# Nanobody designs against a Bacteroidota START-like domain-containing protein

Target, a START-like domain-containing protein from Bacteroidota: MGLKKFTGDFEINASKKMLYPYISTASGLSQWFADDVNINEDKEYNFIYDEEDHPAIMAGHRVNQFVKFEFPEEGEEDDPAYVEIHLDENELTQSMYMKVVDYSDFEDEQEQYEVWEGLINNLKEIVGG

Starting nanobody, numbered sequentially along the chain: DVQLVESGGGLVQPGGSLRLSCAASGFTSIFSTLGWFRQAPGKEREFIGAILVINDSTFYAISEKGRFTISRDNSKNTLYLQMNSLRPEDTAVYYCAKGTAFAIRNPERYAYWGQGTLVTVSS

Computed backbone of the complex, before any changes:
């Protein structure tokens, strides 16, 4: 199977309230994370890269705090791939962070970090932070 | 329509150099990886290296680091593979491919492939 958990923290100069729509809505996610994002009548998500579908289920969320997306076609039925995005504030530095958990078959952690850094830098340009 | 057309293959002596080109068109997504792979007869397709479109980060198979260099032109219409210090075991059909940002070294995540260009390294 070979799925591994990646965790990365990425500083971003924007509030939790500003960021939450970008991680939780189809329109928000499609601005920085995928070419397009759709939600069907059963509330199932589809992340699209070019013409390639990546069906997902929002397995968890809390407003202004986090989302979790599971990708049932990636992994096993009882061990699906998933992405969690948490909006955290470090009280000591007063810095806002996006904490990413990415459970996938991605092999090289440094390469995975560089992909996520690229995506989040794109979001930073969109939100001014 | 995504189109990928490789060129620049041919016969070269051991120790020589070649630069392969891939004309890449028909996509606008920054959430993409452009990759180079090769396949020798009777072998599985082998990852050489890739470039991440969103930030131009490059990634290489460990065995090819230092001999091969991936770059794009200023118009970003052409992907290059500069190959130096070529050896007979580099003989293969070389492919460029396009996949998602998370494809990198995984050929199963590349949806679009060129026709290939043959490189033969021989005396």
């Amino acid at each position: 199977m070979g799925l591994k958990k990646f965790t990365g923290d990425f500083e971003i100069n924007a509030s939790k309230k500003m960021l939450y729509p970008y991680i939780s809505t189809a329109s928000g996610l499609s601005q920085w994370f995928a070419d397009d994002v759709n939600i069907n009548e059963d509330k199932e998500y589809n992340f699209i890269y070019d013409e390639e579908d990546h069906p997902a289920i929002m397995a968890g969320h809390r407003v202004n705090q986090f989302v979790k997306f599971e990708f049932p076609e990636e992994g096993e039925e009882d061990d699906p791939a998933y992405v969690e995005i948490h909006l955290d504030e470090n009280e000591l530095t007063q810095s806002m962070y996006m904490k990413v958990v990415d459970y996938s078959d991605f092999e090289d952690e440094q390469e995975q970090y560089e992909v996520w850094e690229g995506l989040i830098n794109n979001l930073k340009e969109i939100v001014g932070g | 329509d995504v189109q990928l057309v490789e060129s620049g293959g041919g016969l070269v002596q051991p120790g020589g150099s070649l630069r392969l080109s891939c004309a890449a068109s028909g996509f606008t997504s920054i959430f993409s990886t452009l990759g180079w792979f090769r396949q020798a007869p009777g072998k599985e397709r082998e990852f050489i290296g890739a470039i991440l479109v969103i930030n131009d980060s490059t990634f290489y198979a460990i065995s090819e680091k230092g001999r091969f260099t991936i770059s794009r032109d200023n118009s970003k219409n052409t992907l290059y593979l500069q190959m130096n210090s070529l050896r007979p075991e580099d003989t293969a059909v070389y492919y460029c491919a396009k996949g998602t940002a998370f494809a990198i070294r995984n050929p199963e995540r590349y949806a679009y492939w060129g026709q290939g260009t043959l490189v033969t390294v021989s005396s």

All structures and effects on binding described here are computed predictions, not laboratory measurements.

## 1. Positions 100, 105 and 109

The starting nanobody is the first template. Its CDR3 takes three mutations: threonine 100 to asparagine, arginine 105 to isoleucine and arginine 109 to tyrosine. Thr100 rests on target Tyr49, while the arginines form salt bridges with target Glu111 and Asp105, respectively.

The predicted loss is large, and the template stays. The model cannot place this binder reliably. Removing positive charge opposite an acidic surface is a plausible cause, though no mutation is tested alone.

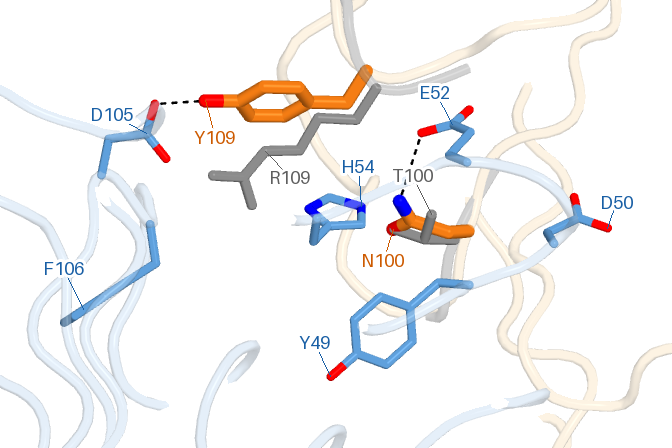
Threonine 100 to asparagine and arginine 109 to tyrosine, with old side chains gray, new ones orange and target residues, including Tyr49 and Asp105, blue. The close-ups each come from a single predicted structure, whose polar contacts are dashed; the text follows the consensus of the predictions, so the two can differ.

## 2. Positions 30, 104 and 112

This design changes isoleucine 30 to threonine, isoleucine 104 to valine and tyrosine 112 to threonine. Ile30 grazes target Asn122, Ile104 lies against target Phe106 and Val115, and Tyr112 meets target Asp50.

The set is predicted to be tolerated, without gain, and is not kept. Val104 retains only Phe106, and both threonines make marginal contact. The trimmed contacts may contribute little.

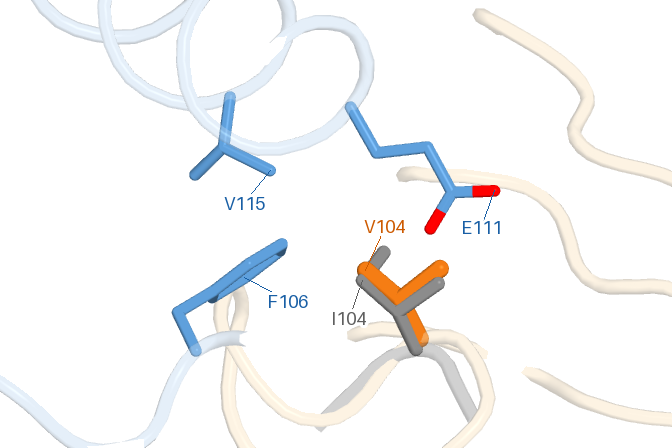
Isoleucine 104 to valine, near target Phe106, Glu111 and Val115.

## 3. Position 102

Mutating phenylalanine 102 to tyrosine adds a hydroxyl to a CDR3 ring seated among target Phe106, Val115, Trp116 and Leu119.

The calculation shows no clear preference, so the template stands. Tyr102 keeps only Phe106, but new contacts, including a hydrogen bond from binder Asn55 to the target's Glu114 backbone, may compensate.

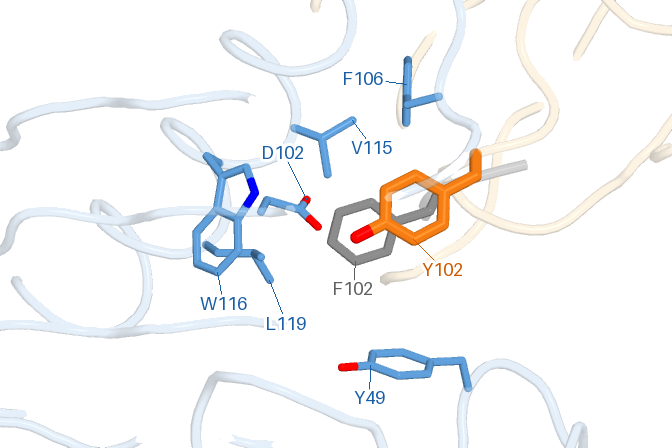
Phenylalanine 102 to tyrosine, with target Phe106, Val115, Trp116 and Leu119.

## 4. Position 57

In CDR2, the mutation is serine 57 to lysine. The serine only just reaches target Glu114.

The result is a predicted gain, and this design becomes the template. Lys57 lies along Glu114 and forms a salt bridge with it, suggesting that length and positive charge suit this spot on the target helix.

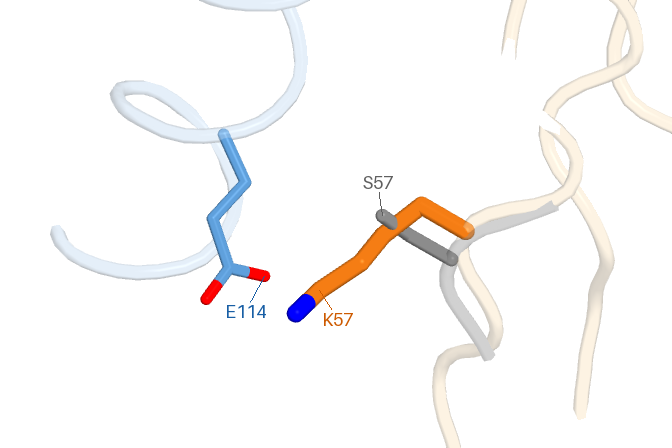
Serine 57 to lysine, opposite target Glu114.

## 5. Position 102

Phenylalanine 102 to tyrosine is now tried with Lys57 present. The original ring still contacts target Phe106, Val115, Trp116 and Leu119.

This design is expected to be a weaker binder and is dropped. Tyr102 again keeps only Phe106, probably because a hydroxyl fits this hydrophobic patch poorly. The contacts do not explain why design 3 escapes the penalty.

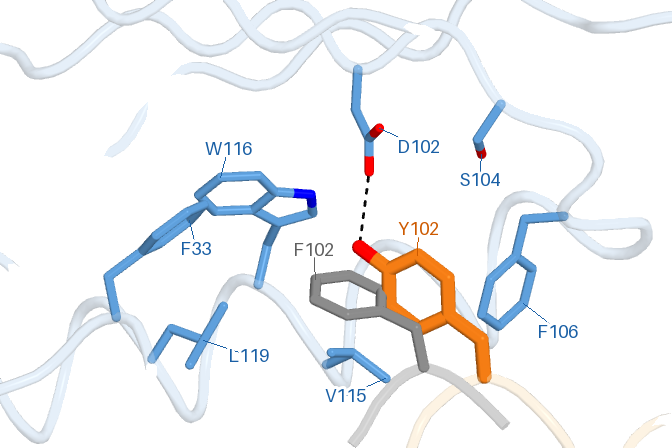
Phenylalanine 102 to tyrosine, with target Phe33, Phe106, Val115 and Trp116.

## 6. Position 111

Alanine 111 to arginine lengthens a CDR3 side chain that brushes target Glu52.

Predicted binding is essentially unchanged, and the template keeps alanine. Arg111 donates a hydrogen bond to the backbone of target Asp50, which may only offset the cost of ordering a flexible side chain.

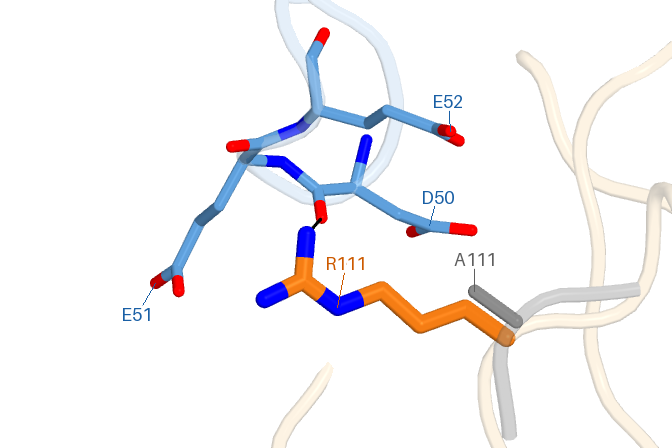
Alanine 111 to arginine, beside target Asp50, Glu51 and Glu52.

## 7. Positions 30 and 101

Isoleucine 30 to glutamine is paired with alanine 101 to tryptophan. The old residues lightly touch target Asn122 and Val115, respectively.

The pair is strongly disfavored by the calculation and is discarded. Gln30 remains peripheral. Trp101 reaches target Tyr49, Val115 and Leu119, while binder Phe102 loses target Val115 and Trp116. The bulky indole may displace its neighbor, although a contribution from Gln30 cannot be excluded.

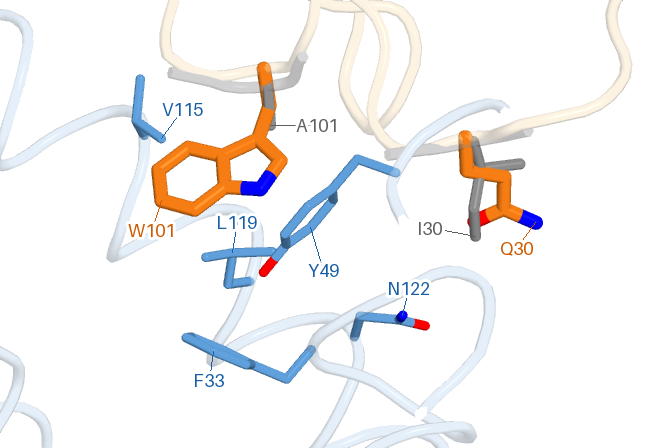
Alanine 101 to tryptophan and isoleucine 30 to glutamine, with target Tyr49, Val115, Leu119 and Asn122.

## 8. Positions 31 and 104

The mutations are phenylalanine 31 to methionine and isoleucine 104 to valine. In CDR1, Phe31 covers target Trp32, Phe33, Ala34, Asp35, Tyr49 and Leu119; Ile104 contacts target Phe106 and Val115.

A large predicted gain makes this the template. Met31 gives up Asp35 and Tyr49, and Val104 trades Val115 for target Glu111. Binder Thr100 gains a backbone hydrogen bond to target Asp50, while target Glu107 gains a hydrogen bond from binder Asn106 and a salt bridge from binder Arg109. The slimmer side chains may let CDR3 settle into these polar contacts.

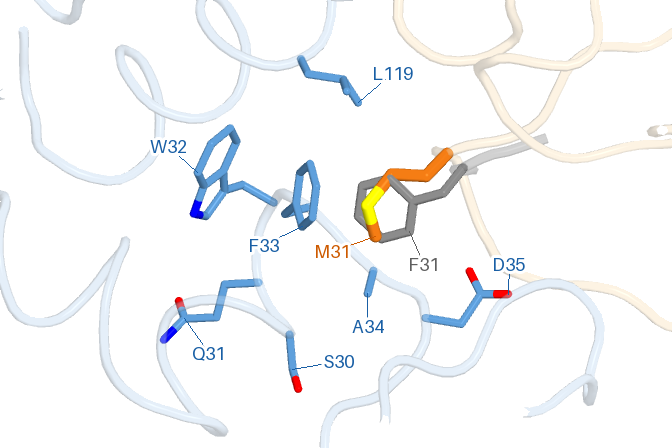
Phenylalanine 31 to methionine, against target Trp32, Phe33, Ala34 and Leu119.

## 9. Position 31

Methionine 31 to phenylalanine restores the ring while keeping Val104. The methionine touches target Trp32, Phe33, Ala34 and Leu119.

By the model, this design is less likely to bind, so Met31 stays. Phe31 regains target Asp35 and Tyr49 but loses Phe33. Binder Thr100 and Arg109 lose their bonds to target Asp50 and Glu107, respectively, which supports a role for methionine in seating CDR3 in this template.

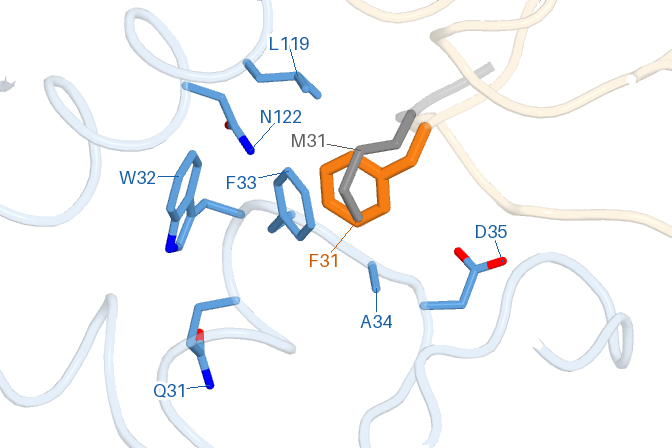
Methionine 31 to phenylalanine, near target Trp32, Ala34, Asp35 and Leu119.

## 10. Position 29

Serine 29 to threonine adds a methyl group to a CDR1 residue hydrogen-bonded to target Asp35.

The mutation is predicted to be severely damaging and is rejected. Thr29 keeps the hydrogen bond, and the modest shifts elsewhere, including binder Arg109 leaving target Phe106, do not explain so large an effect.

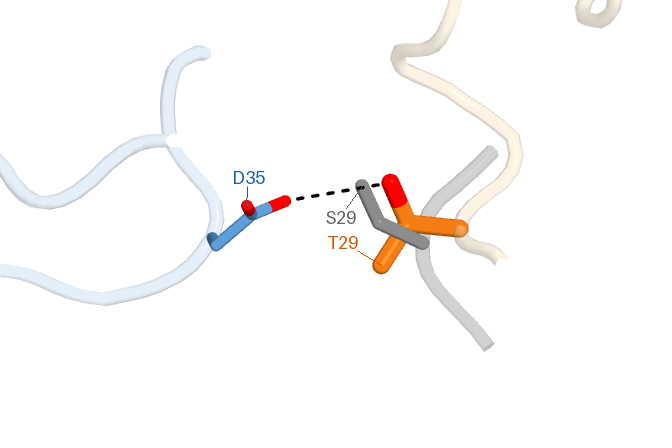
Serine 29 to threonine, beside target Asp35.

## 11. Positions 31 and 101

Methionine 31 to phenylalanine now comes with alanine 101 to proline. Met31 sits against target Trp32 through Ala34 and Leu119, while Ala101 skims target Val115 and Leu119.

The calculation favors neither this design nor the template, which stays. Pro101 fits against target Tyr49 and Leu119, and Phe31 adds target Asp35 and Tyr49, but the polar contacts gained in design 8 disappear. Comparison with design 9 suggests that proline offsets the cost of phenylalanine, perhaps through packing or a stiffer loop.

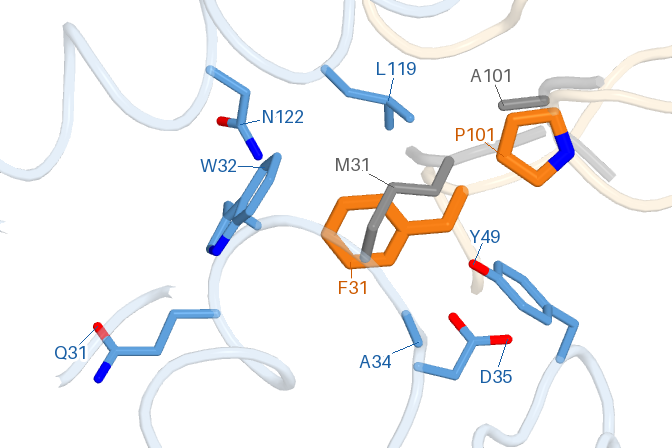
Methionine 31 to phenylalanine and alanine 101 to proline, with target Trp32, Tyr49 and Leu119.

## 12. Positions 31, 101 and 111

Alanine 111 to arginine joins methionine 31 to phenylalanine and alanine 101 to proline. In the template, Ala111 rests on target Asp50, and Met31 and Ala101 sit as just described.

The combination is predicted to be advantageous and becomes the template. Phe31 and Pro101 both contact target Tyr49. Arg111 hydrogen-bonds to the Asp50 backbone and lies against target Glu52, and the bonds to target Glu107 survive. Only Arg111 separates this from design 11, yet it is neutral in design 6, so its benefit appears to depend on the surrounding loop.

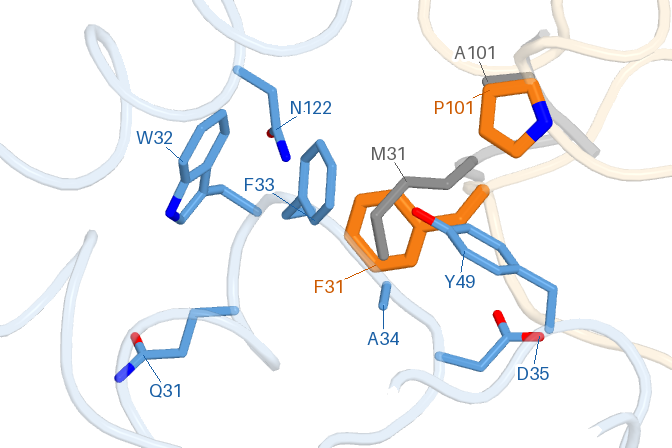
Methionine 31 to phenylalanine and alanine 101 to proline, with target Trp32, Phe33 and Tyr49.

## 13. Positions 31 and 59

This design changes phenylalanine 31 to tyrosine and phenylalanine 59 to histidine. Phe31 contacts target Trp32 through Ala34, Tyr49 and Leu119; Phe59, in CDR2, lies across target Glu111 and Glu114.

A much weaker binder is expected, and neither mutation is kept. Tyr31 adds hydrogen bonds to target Asn122 and the Gln31 backbone, and His59 adds one to Glu114. However, binder Lys57 loses its salt bridge, and the bonds to target Glu107 break. The new bonds probably cannot repay these losses and the burial of polar groups.

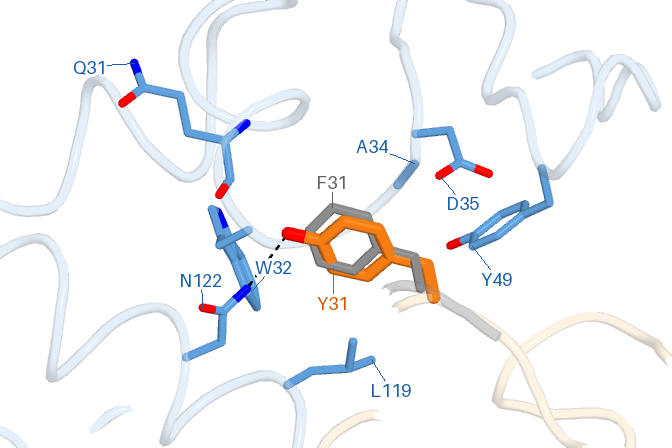
Phenylalanine 31 to tyrosine, with target Gln31, Trp32, Tyr49 and Asn122.

## 14. Positions 55 and 112

Asparagine 55 to leucine accompanies tyrosine 112 to phenylalanine. Asn55, in CDR2, grazes target Gly118, and Tyr112 leans on target Asp50.

The calculation strongly disfavors the pair, leaving the template unchanged. Leu55 sits more fully against Gly118 and Phe112 retains Asp50, but binder Asn106 and Arg109 lose their bonds to target Glu107. The cost may therefore be indirect, and either mutation could be responsible.

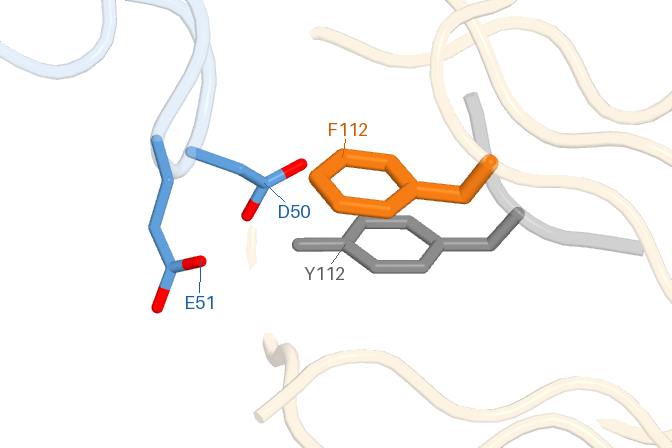
Tyrosine 112 to phenylalanine, beside target Asp50 and Glu51.

## 15. Positions 57 and 105

The mutations are lysine 57 to arginine and arginine 105 to tyrosine. The old residues form salt bridges with target Glu114 and Glu111, respectively.

This design is far less likely to bind, by the model, and is set aside. Arg57 pairs with target Glu114 and Glu117. Tyr105 touches target Glu107, Asp108 and Glu111 without balancing their charge, and the polar bonds to Glu107 vanish. Losing Arg105 is the likelier cause, consistent with design 1, though neither design isolates it.

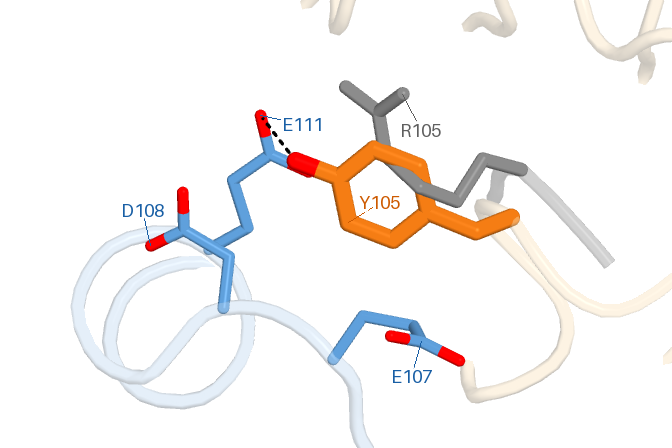
Arginine 105 to tyrosine, among target Glu107, Asp108 and Glu111.

## 16. Positions 57, 100 and 111

This design combines lysine 57 to alanine, threonine 100 to asparagine and arginine 111 to lysine. Lys57 pairs with target Glu114, Thr100 touches target Tyr49, and Arg111 engages target Asp50 and Glu52.

The outcome is a predicted loss, so the template holds. Asn100 and Lys111 preserve their predecessors' contacts, but Ala57 makes no lasting contact and the bonds to target Glu107 break. Given design 4, the missing lysine at 57 probably contributes.

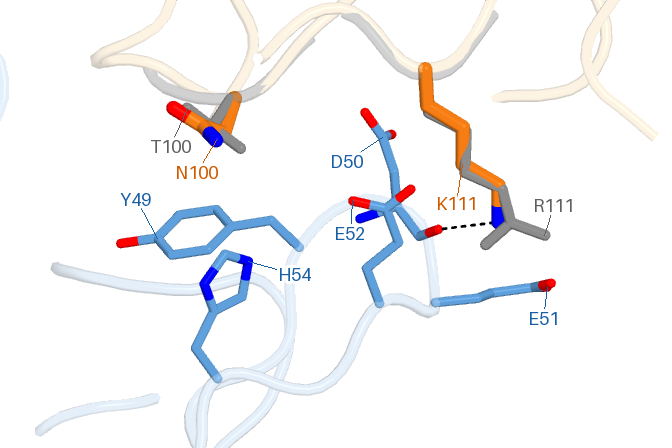
Arginine 111 to lysine and threonine 100 to asparagine, with target Tyr49, Asp50 and Glu52.

## What the predictions favor

Design 12 is the best overall, with a large predicted gain over the start. It carries serine 57 to lysine, alanine 101 to proline, isoleucine 104 to valine and alanine 111 to arginine.

Its sequence: DVQLVESGGGLVQPGGSLRLSCAASGFTSIFSTLGWFRQAPGKEREFIGAILVINDKTFYAISEKGRFTISRDNSKNTLYLQMNSLRPEDTAVYYCAKGTPFAVRNPERYRYWGQGTLVTVSS

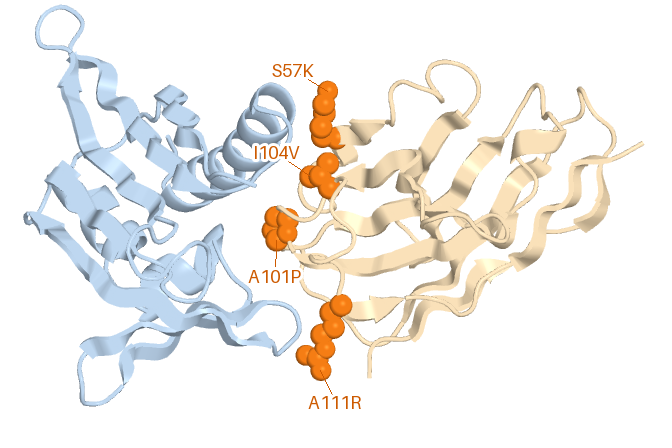
The whole final complex, with the target pale blue, the binder pale orange and side chains that differ from the start as orange spheres.

The predictions favor a hydrophobic center edged with positive charge. At the center, binder Phe102 meets target Phe106, Val115, Trp116 and Leu119. Binder position 31 needs a nonpolar side chain against target Trp32 through Ala34: methionine is preferred alongside binder Ala101, while phenylalanine does well with Pro101 and Arg111. Valine suffices at binder position 104.

Around this center, the model favors binder Lys57 opposite target Glu114, binder Arg105 opposite target Glu111, and binder Arg109 opposite target Asp105 and Glu107. Binder Lys98, never varied, and Arg111 engage target Asp50. The bonds to Glu107 are worth preserving, since several disfavored designs lose them, although design 11 does so without a net penalty.

The predictions argue against threonine in place of binder Ser29, and tyrosine at 102 is neutral at best. With less certainty, because the mutations come in groups, they also discourage a bulky residue at 101, more polar rings at 31 and 59, leucine at 55 with phenylalanine at 112, and removal of the binder's basic side chains.